The target was a flavodoxin-like domain-containing protein from the Parcubacteria group: MPKILIVYYSRTGITRKVAEALASKINATLEEVKDTFDRSGAKGYLLAGRDATFKNLTMLETSHVKPEEFDLVIVGTPVWSWTMSVAIRTYLTEQKNKLKKVAFFCTMGSNGDKRTFIEMTGIVNQLPIATMALKTKQVFTDNFENEIQQFVNELNILE

We started from this 90-residue minibinder: MKASELFEKLEAMSKEELKKIFEEAEPNDLLDAAHAALGMATGLGPGDPEYPSKREVSEKMQELTEEELEELLKRFDEAYREVYGFPFYQ

The site had a helical face, running from the target's A42 through Y45, L46 and R50 to F54. Nearby lay loops carrying R11, S81 and S110, and a helical patch of T136, K137 and F140. The binder met the helical face mainly with its third, fourth and fifth helices, reached S81 and S110 with the loop around position 28, and laid its C-terminal tail against Y45 and the F140 patch.

Every structure and every effect on binding that follows came from computational prediction, and none was measured. All swaps were made in the binder, each time on the best design so far, which we'll call the current lead.

## Variant 1: E26D, L30W

With E26D and L30W, affinity was estimated to be higher than that of the starting design. In the binder's third helix, L30 had rested on the target's Y45 and L46, and the larger tryptophan also reached A42, plausibly covering more nonpolar surface. In the preceding loop, E26 had hydrogen-bonded to the target's S110. The shorter D26 used its backbone for that and sat against G109. We couldn't divide the credit, and both swaps were carried forward.

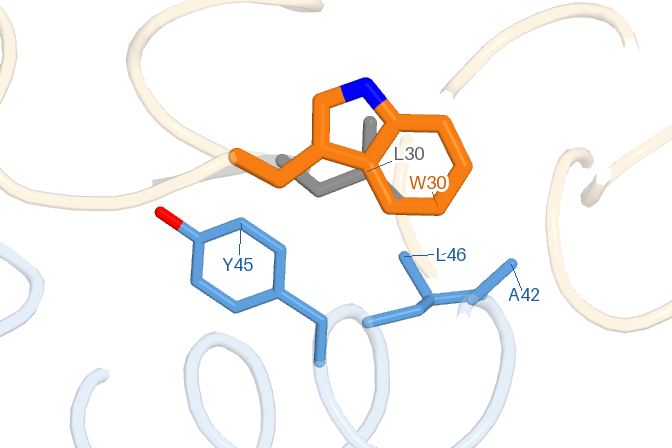
L30W beside the target's A42, Y45 and L46, with the old side chain gray, the new one orange and target residues blue. In every panel, a dashed line is a polar contact in that particular model; the text follows the consensus of the predictions, so the two can differ.

## Variant 2: P27K, E70P, F86V

P27K, E70P and F86V gave a binder predicted to be far looser than the current lead, with no reliable placement on the target. The binder's P27 had only brushed the target's G109, E70 had lain against A42, and F86 had spanned T136, K137 and F140. Valine offers much less surface than phenylalanine, and proline may have disturbed the fifth helix.

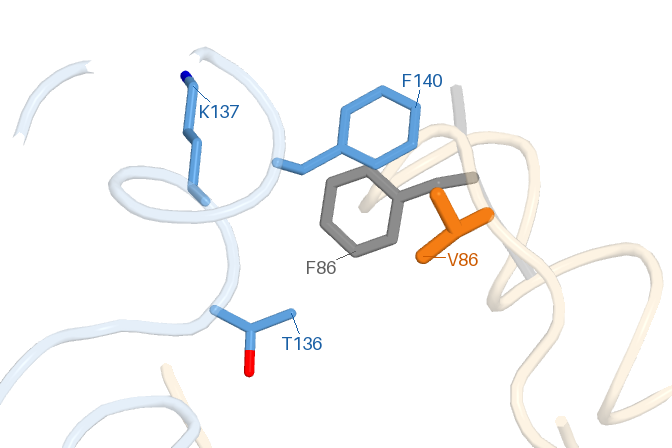
F86V, overlaid on the earlier design's pose, with the target's T136, K137 and F140.

## Variant 3: D26E, N28P, F86K

In predicted binding, D26E, N28P and F86K fell far short of the current lead, and the docking became uncertain. The binder's D26 had met the target's G109 and S110, while N28 had touched V79 and hydrogen-bonded to the backbone of G109 and N111. Proline cannot donate such bonds, and lysine removed the tail's ring from the F140 patch. Any of these swaps could have contributed.

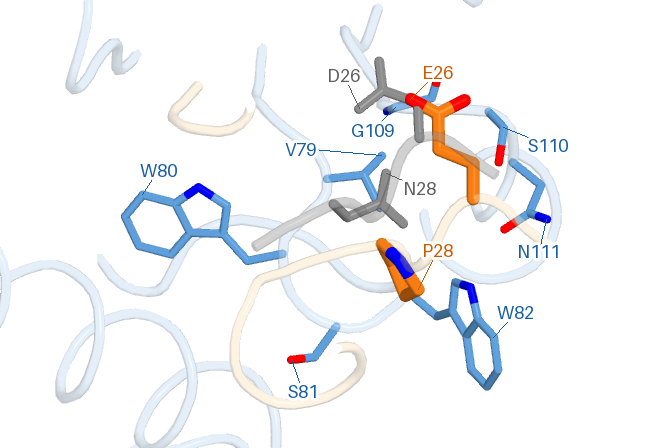
N28P and D26E near the target's V79 to W82 and G109 to N111.

## Variant 4: A25N, M61Q, Q62R

Given A25N, M61Q and Q62R, the binder's hold was expected to loosen greatly, and no trustworthy complex emerged. Its A25 had only grazed the target's S110. In the fourth helix, M61 had leaned on the target's L46, and Q62 had touched L47 and hydrogen-bonded to R50. We can suspect a polar amide sitting poorly against leucine, or repulsion between arginines.

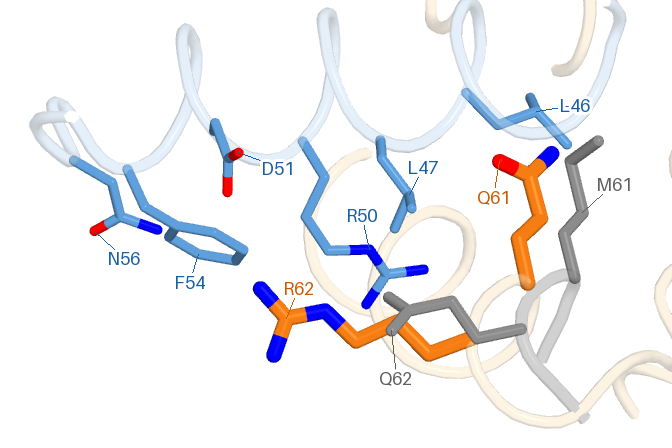
Q62R and M61Q with the target's L46, L47, R50, D51, F54 and N56.

## Variant 5: R55I, G85F

For R55I with G85F, estimated affinity was far below the current lead's, and the binder's position was unresolved. Its R55 had lain against the target's F54, where a long, charged side chain can favor an aromatic face in a way isoleucine cannot. Its G85 had been at the edge of the target's F140, and phenylalanine may have crowded or stiffened the tail.

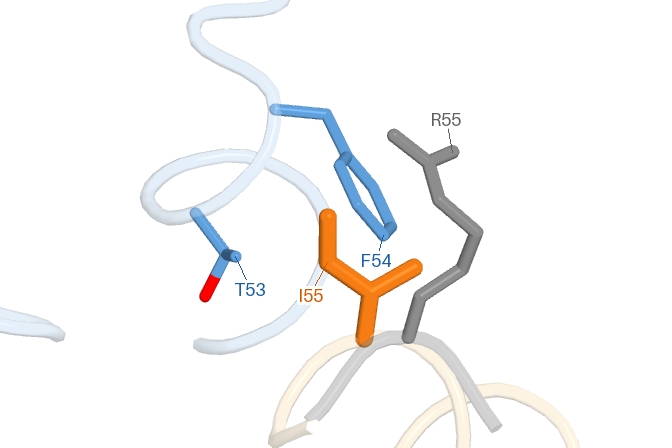
R55I, overlaid on the earlier design's pose, beside the target's T53 and F54.

## Variant 6: D26E, R55E, E68Q

The combination D26E, R55E and E68Q came out as likely to bind far more loosely, without a dependable pose. The binder's E68 had made no lasting contact, so suspicion fell on the other swaps. One lengthened the side chain beside the target's G109 and S110, and the other reversed the charge facing its F54 ring.

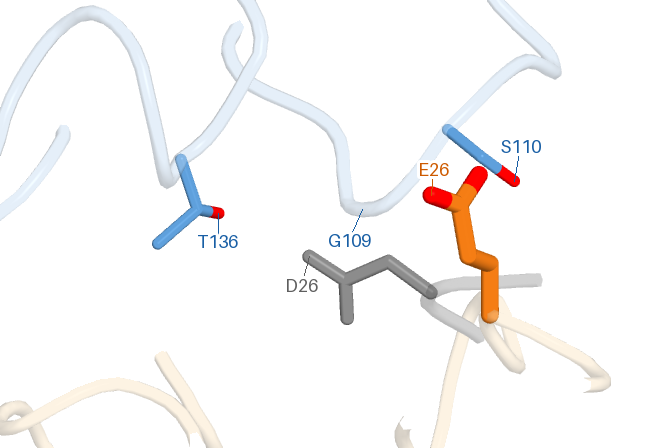
D26E near the target's G109, S110 and T136.

## Variant 7: D29H, R55F, L69A

Modelled binding for D29H, R55F and L69A greatly underperformed the current lead, leaving no credible arrangement. The binder's D29 had hydrogen-bonded to both the side chain and backbone of the target's S81, a fit that bulkier histidine might spoil. Alanine shortened the side chain that had reached the target's K43 and L46. Arginine 55 had now been replaced by aliphatic, acidic and aromatic residues, but never alone.

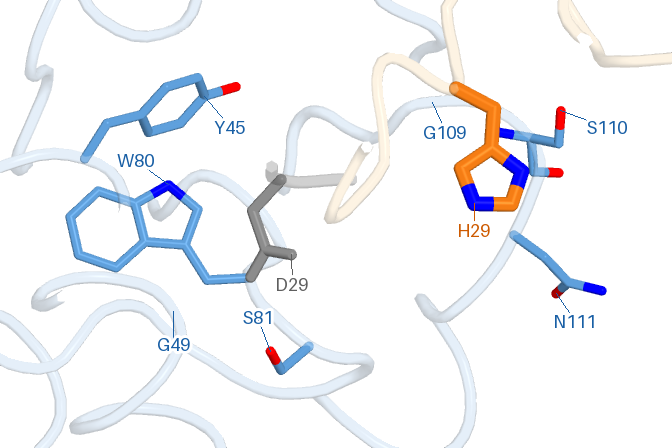
D29H, overlaid on the earlier design's pose, among the target's Y45, G49, W80, S81 and G109 to N111.

## Variant 8: L44K, Q62E, E68Q

With L44K, Q62E and E68Q in place, the hold was predicted to tighten. Binder positions 44 and 68 made no steady contact before or after. At 62, glutamate stayed against the target's L47 and turned the hydrogen bond with R50 into a salt bridge. Charge pairing was the natural inference, though this variant didn't isolate it. All three swaps joined the current lead.

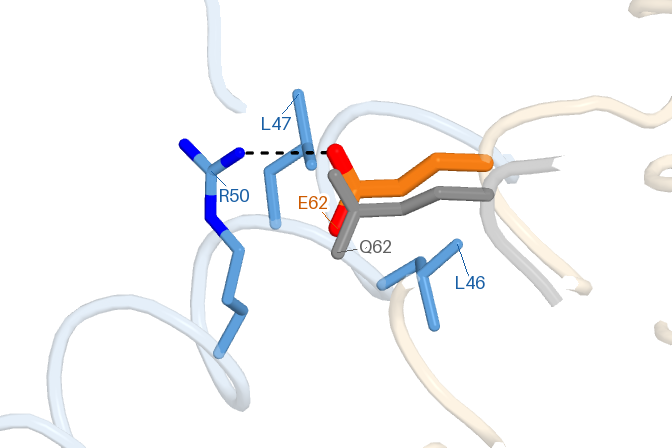
Q62E beside the target's L46, L47 and R50.

## Variant 9: S58Q, F88Y

The affinity of the S58Q, F88Y variant was estimated to be lower than the current lead's. The binder's S58 had scarcely reached the target's R50. Glutamine lay against both L46 and R50, while the binder's E62 lost its packing on R50, so the newcomer may have competed for that arginine. In the tail, tyrosine met the target's Y45 just as phenylalanine had.

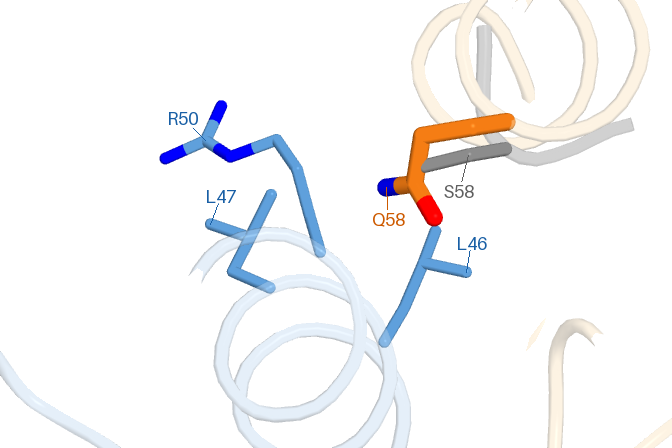
S58Q with the target's L46, L47 and R50.

## Variant 10: N28V, E70Y

N28V and E70Y made the binder far looser by prediction, and it found no convincing place on the target. Its N28 had hydrogen-bonded to the target's backbone at G109 and N111, and its E70 to the backbone at A42. Valine has no polar group to continue the former, and tyrosine may have been too bulky for the latter.

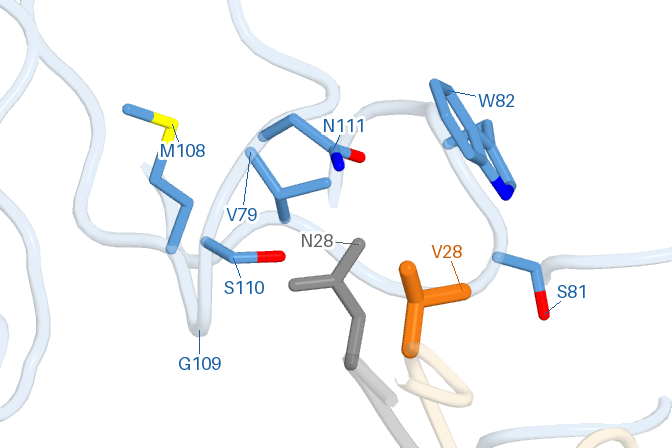
N28V among the target's V79, S81, W82 and M108 to N111.

## Variant 11: N28T, L31I, L69S

Computed binding for N28T, L31I and L69S trailed the current lead by a wide margin, with the pose in doubt. The binder's L31 had rested on the target's L46, and L69 on K43. Isoleucine changed the shape of one contact, and serine removed most of the other side chain. At 28, threonine was polar but, like proline and valine, lacked asparagine's amide, which may matter for reaching the target's backbone.

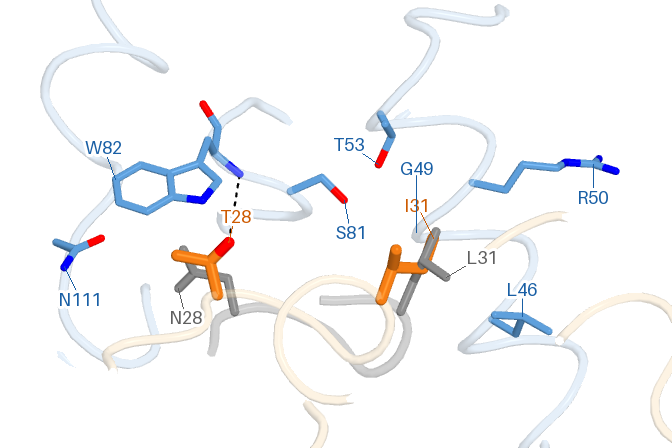
N28T and L31I near the target's L46, G49, R50, T53, S81, W82 and N111.

## Variant 12: D32N, T42L

Once D32N and T42L were present, the hold was expected to tighten. The binder's D32, in the third helix, had hardly touched the target's S81 and W82. Asparagine hydrogen-bonded to T53 and S81 and settled against W82, perhaps because a neutral amide can donate as well as accept, and is easier to bury. The binder's P27 also gained a backbone bond to S81 and contact with W82. Binder position 42 still had no steady partner. Both swaps were kept.

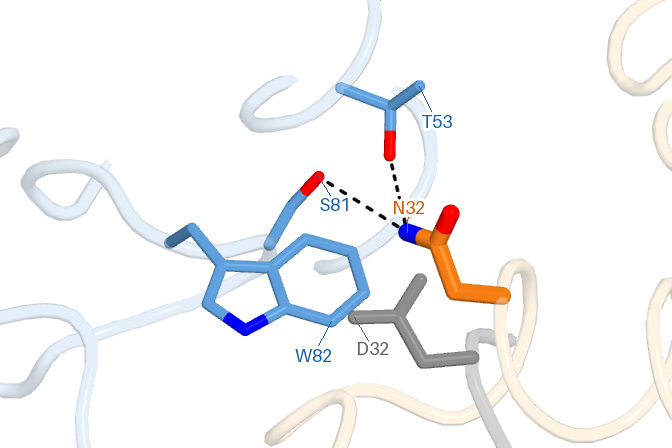
D32N with the target's T53, S81 and W82.

## Variant 13: K54R, E62Q

K54R with E62Q had a lower estimated affinity than the current lead. At 62, the salt bridge to the target's R50 reverted to a hydrogen bond, supporting our earlier reading. But the binder's R54, like the lysine before it, only skimmed the target, and contacts shifted elsewhere. The binder's N28 took over from P27 at S81 and W82, and N32 lost its bond to T53. Charge may not have been the whole story.

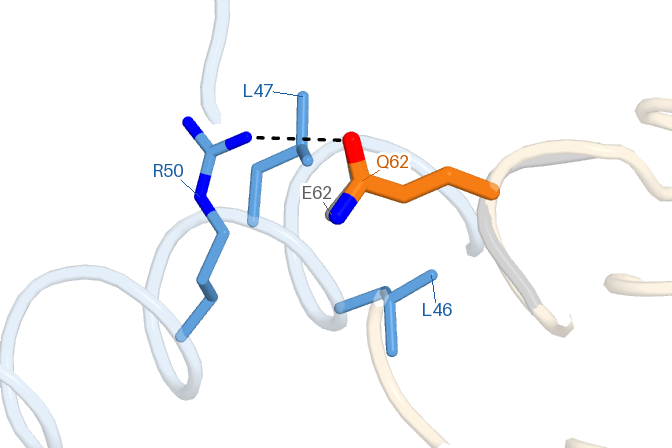
E62Q beside the target's L46, L47 and R50.

## Variant 14: E66K, F88I

E66K and F88I yielded a binder predicted to be looser than the current lead. Its E66 had hydrogen-bonded to the target's A42 backbone, whereas lysine found no regular partner. Isoleucine at 88 kept a backbone bond to the target's Y45 but lost the ring's packing. The binder's P27 also let go of S81 and W82. These losses seemingly outweighed new contacts from its N28 and W30.

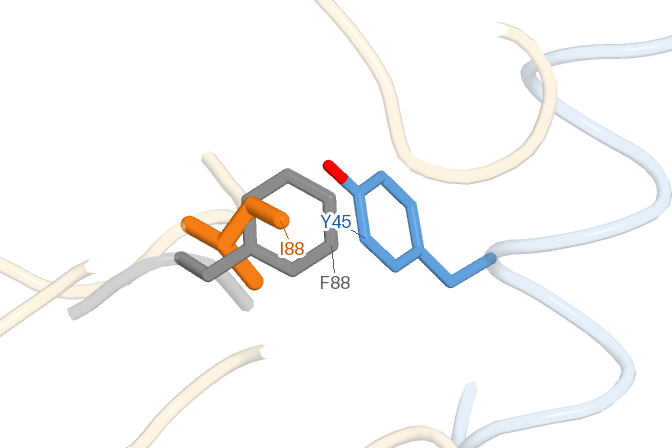
F88I next to the target's Y45.

## Variant 15: F7Y, Y89L

In predicted binding, F7Y and Y89L outperformed the current lead. Binder position 7, in the first helix, had no steady contact either way. In the tail, Y89 had touched the target's R11 and Y45, and leucine kept only Y45. The binder's L31 moved from the target's T53 to G49, while W30 and F88 each lost an interaction with Y45. The contacts didn't explain the gain, and both swaps went forward.

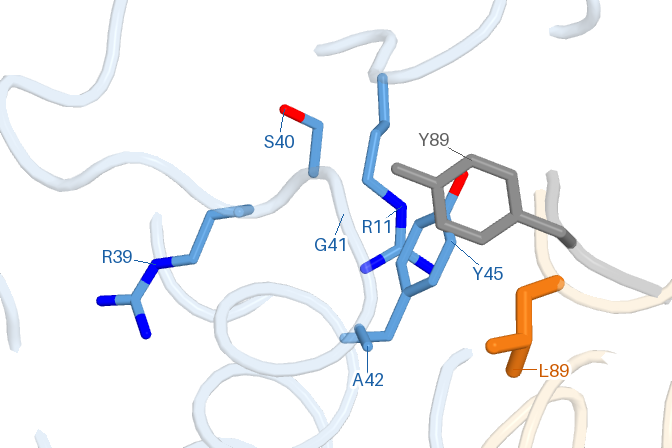
Y89L with the target's R11, R39 to A42 and Y45.

## Variant 16: P27A, F86Y

With P27A and F86Y, the predicted hold loosened sharply. The binder's P27 had lain against the target's W82 and made a backbone bond to S81. Alanine lost that bond and barely reached the ring. Tyrosine at 86 kept the target's T136 and K137 but lost F140. Proline's rigidity and phenylalanine's nonpolar tip may both have mattered, and a new bond from the binder's Q90 to T12 didn't compensate.

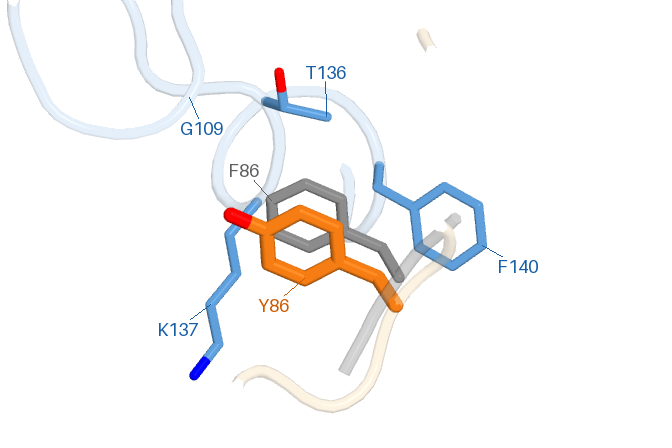
F86Y near the target's G109, T136, K137 and F140.

## Variant 17: A25S, L89A

For A25S and L89A, estimated affinity was close to the current lead's, so the lead stayed. At 25, serine grazed the target's W82 as alanine had. At 89, alanine still touched the target's Y45 and added a backbone bond to R11, while the binder's W30 regained Y45. This suggested that position 89 needed little bulk.

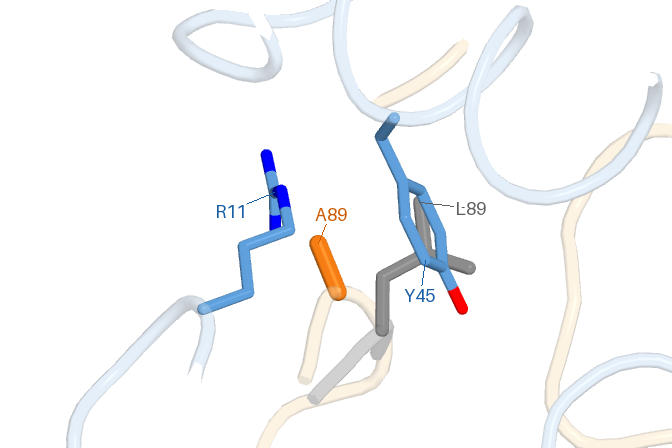
L89A with the target's R11 and Y45.

## Variant 18: M61P, P87A

M61P and P87A left the binder predicted to be far looser, with no secure placement. Its M61 had rested on the target's L46, and P87 on F140. Proline may have kinked the fourth helix as well as shortening the side chain, while alanine may have freed the tail and reduced its contact.

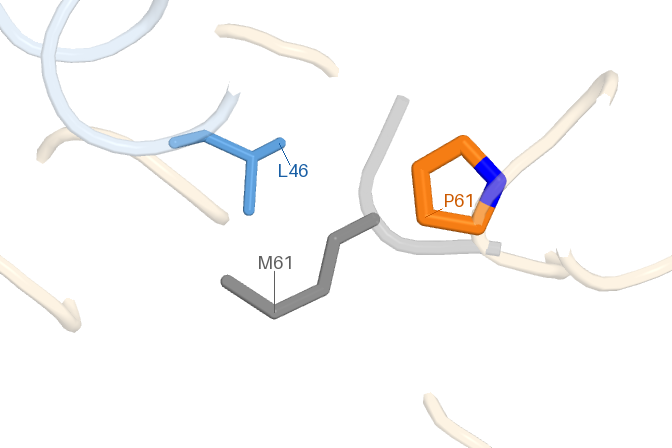
M61P, overlaid on the earlier design's pose, beside the target's L46.

## The final design

The best design overall was variant 15, carrying F7Y, E26D, L30W, D32N, T42L, L44K, Q62E, E68Q and Y89L. Its modelled interface was confident, and its predicted binding far exceeded that of the start.

Its sequence was: MKASELYEKLEAMSKEELKKIFEEADPNDWLNAAHAALGMALGKGPGDPEYPSKREVSEKMEELTEEQLEELLKRFDEAYREVYGFPFLQ

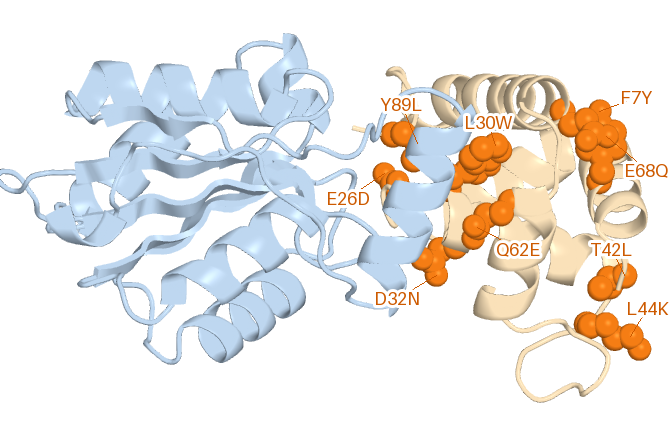
The whole final complex, with the target pale blue, the binder pale orange and side chains that differ from the start as orange spheres.

So what did this target want? Swaps always came in groups, so each preference is an inference. On the helical face, the predictions favored nonpolar cover for the target's A42, Y45, L46 and K43, supplied by the binder's W30, M61, L69 and L73. They also favored an acid at 62 opposite R50, and keeping arginine at 55 against F54.

At the target's loops, they favored compact polar residues, namely the binder's D26, N28, D29 and N32, with P27 against W82. In the tail, they favored F86 and P87 on the F140 patch and keeping F88, while leucine or alanine served at 89.

The things to avoid, by these predictions, were prolines within the contacting helices, loss of the amide at 28, small side chains at 69, a neutral or positive residue at 62, and replacements for phenylalanine at 86, even one as similar as tyrosine.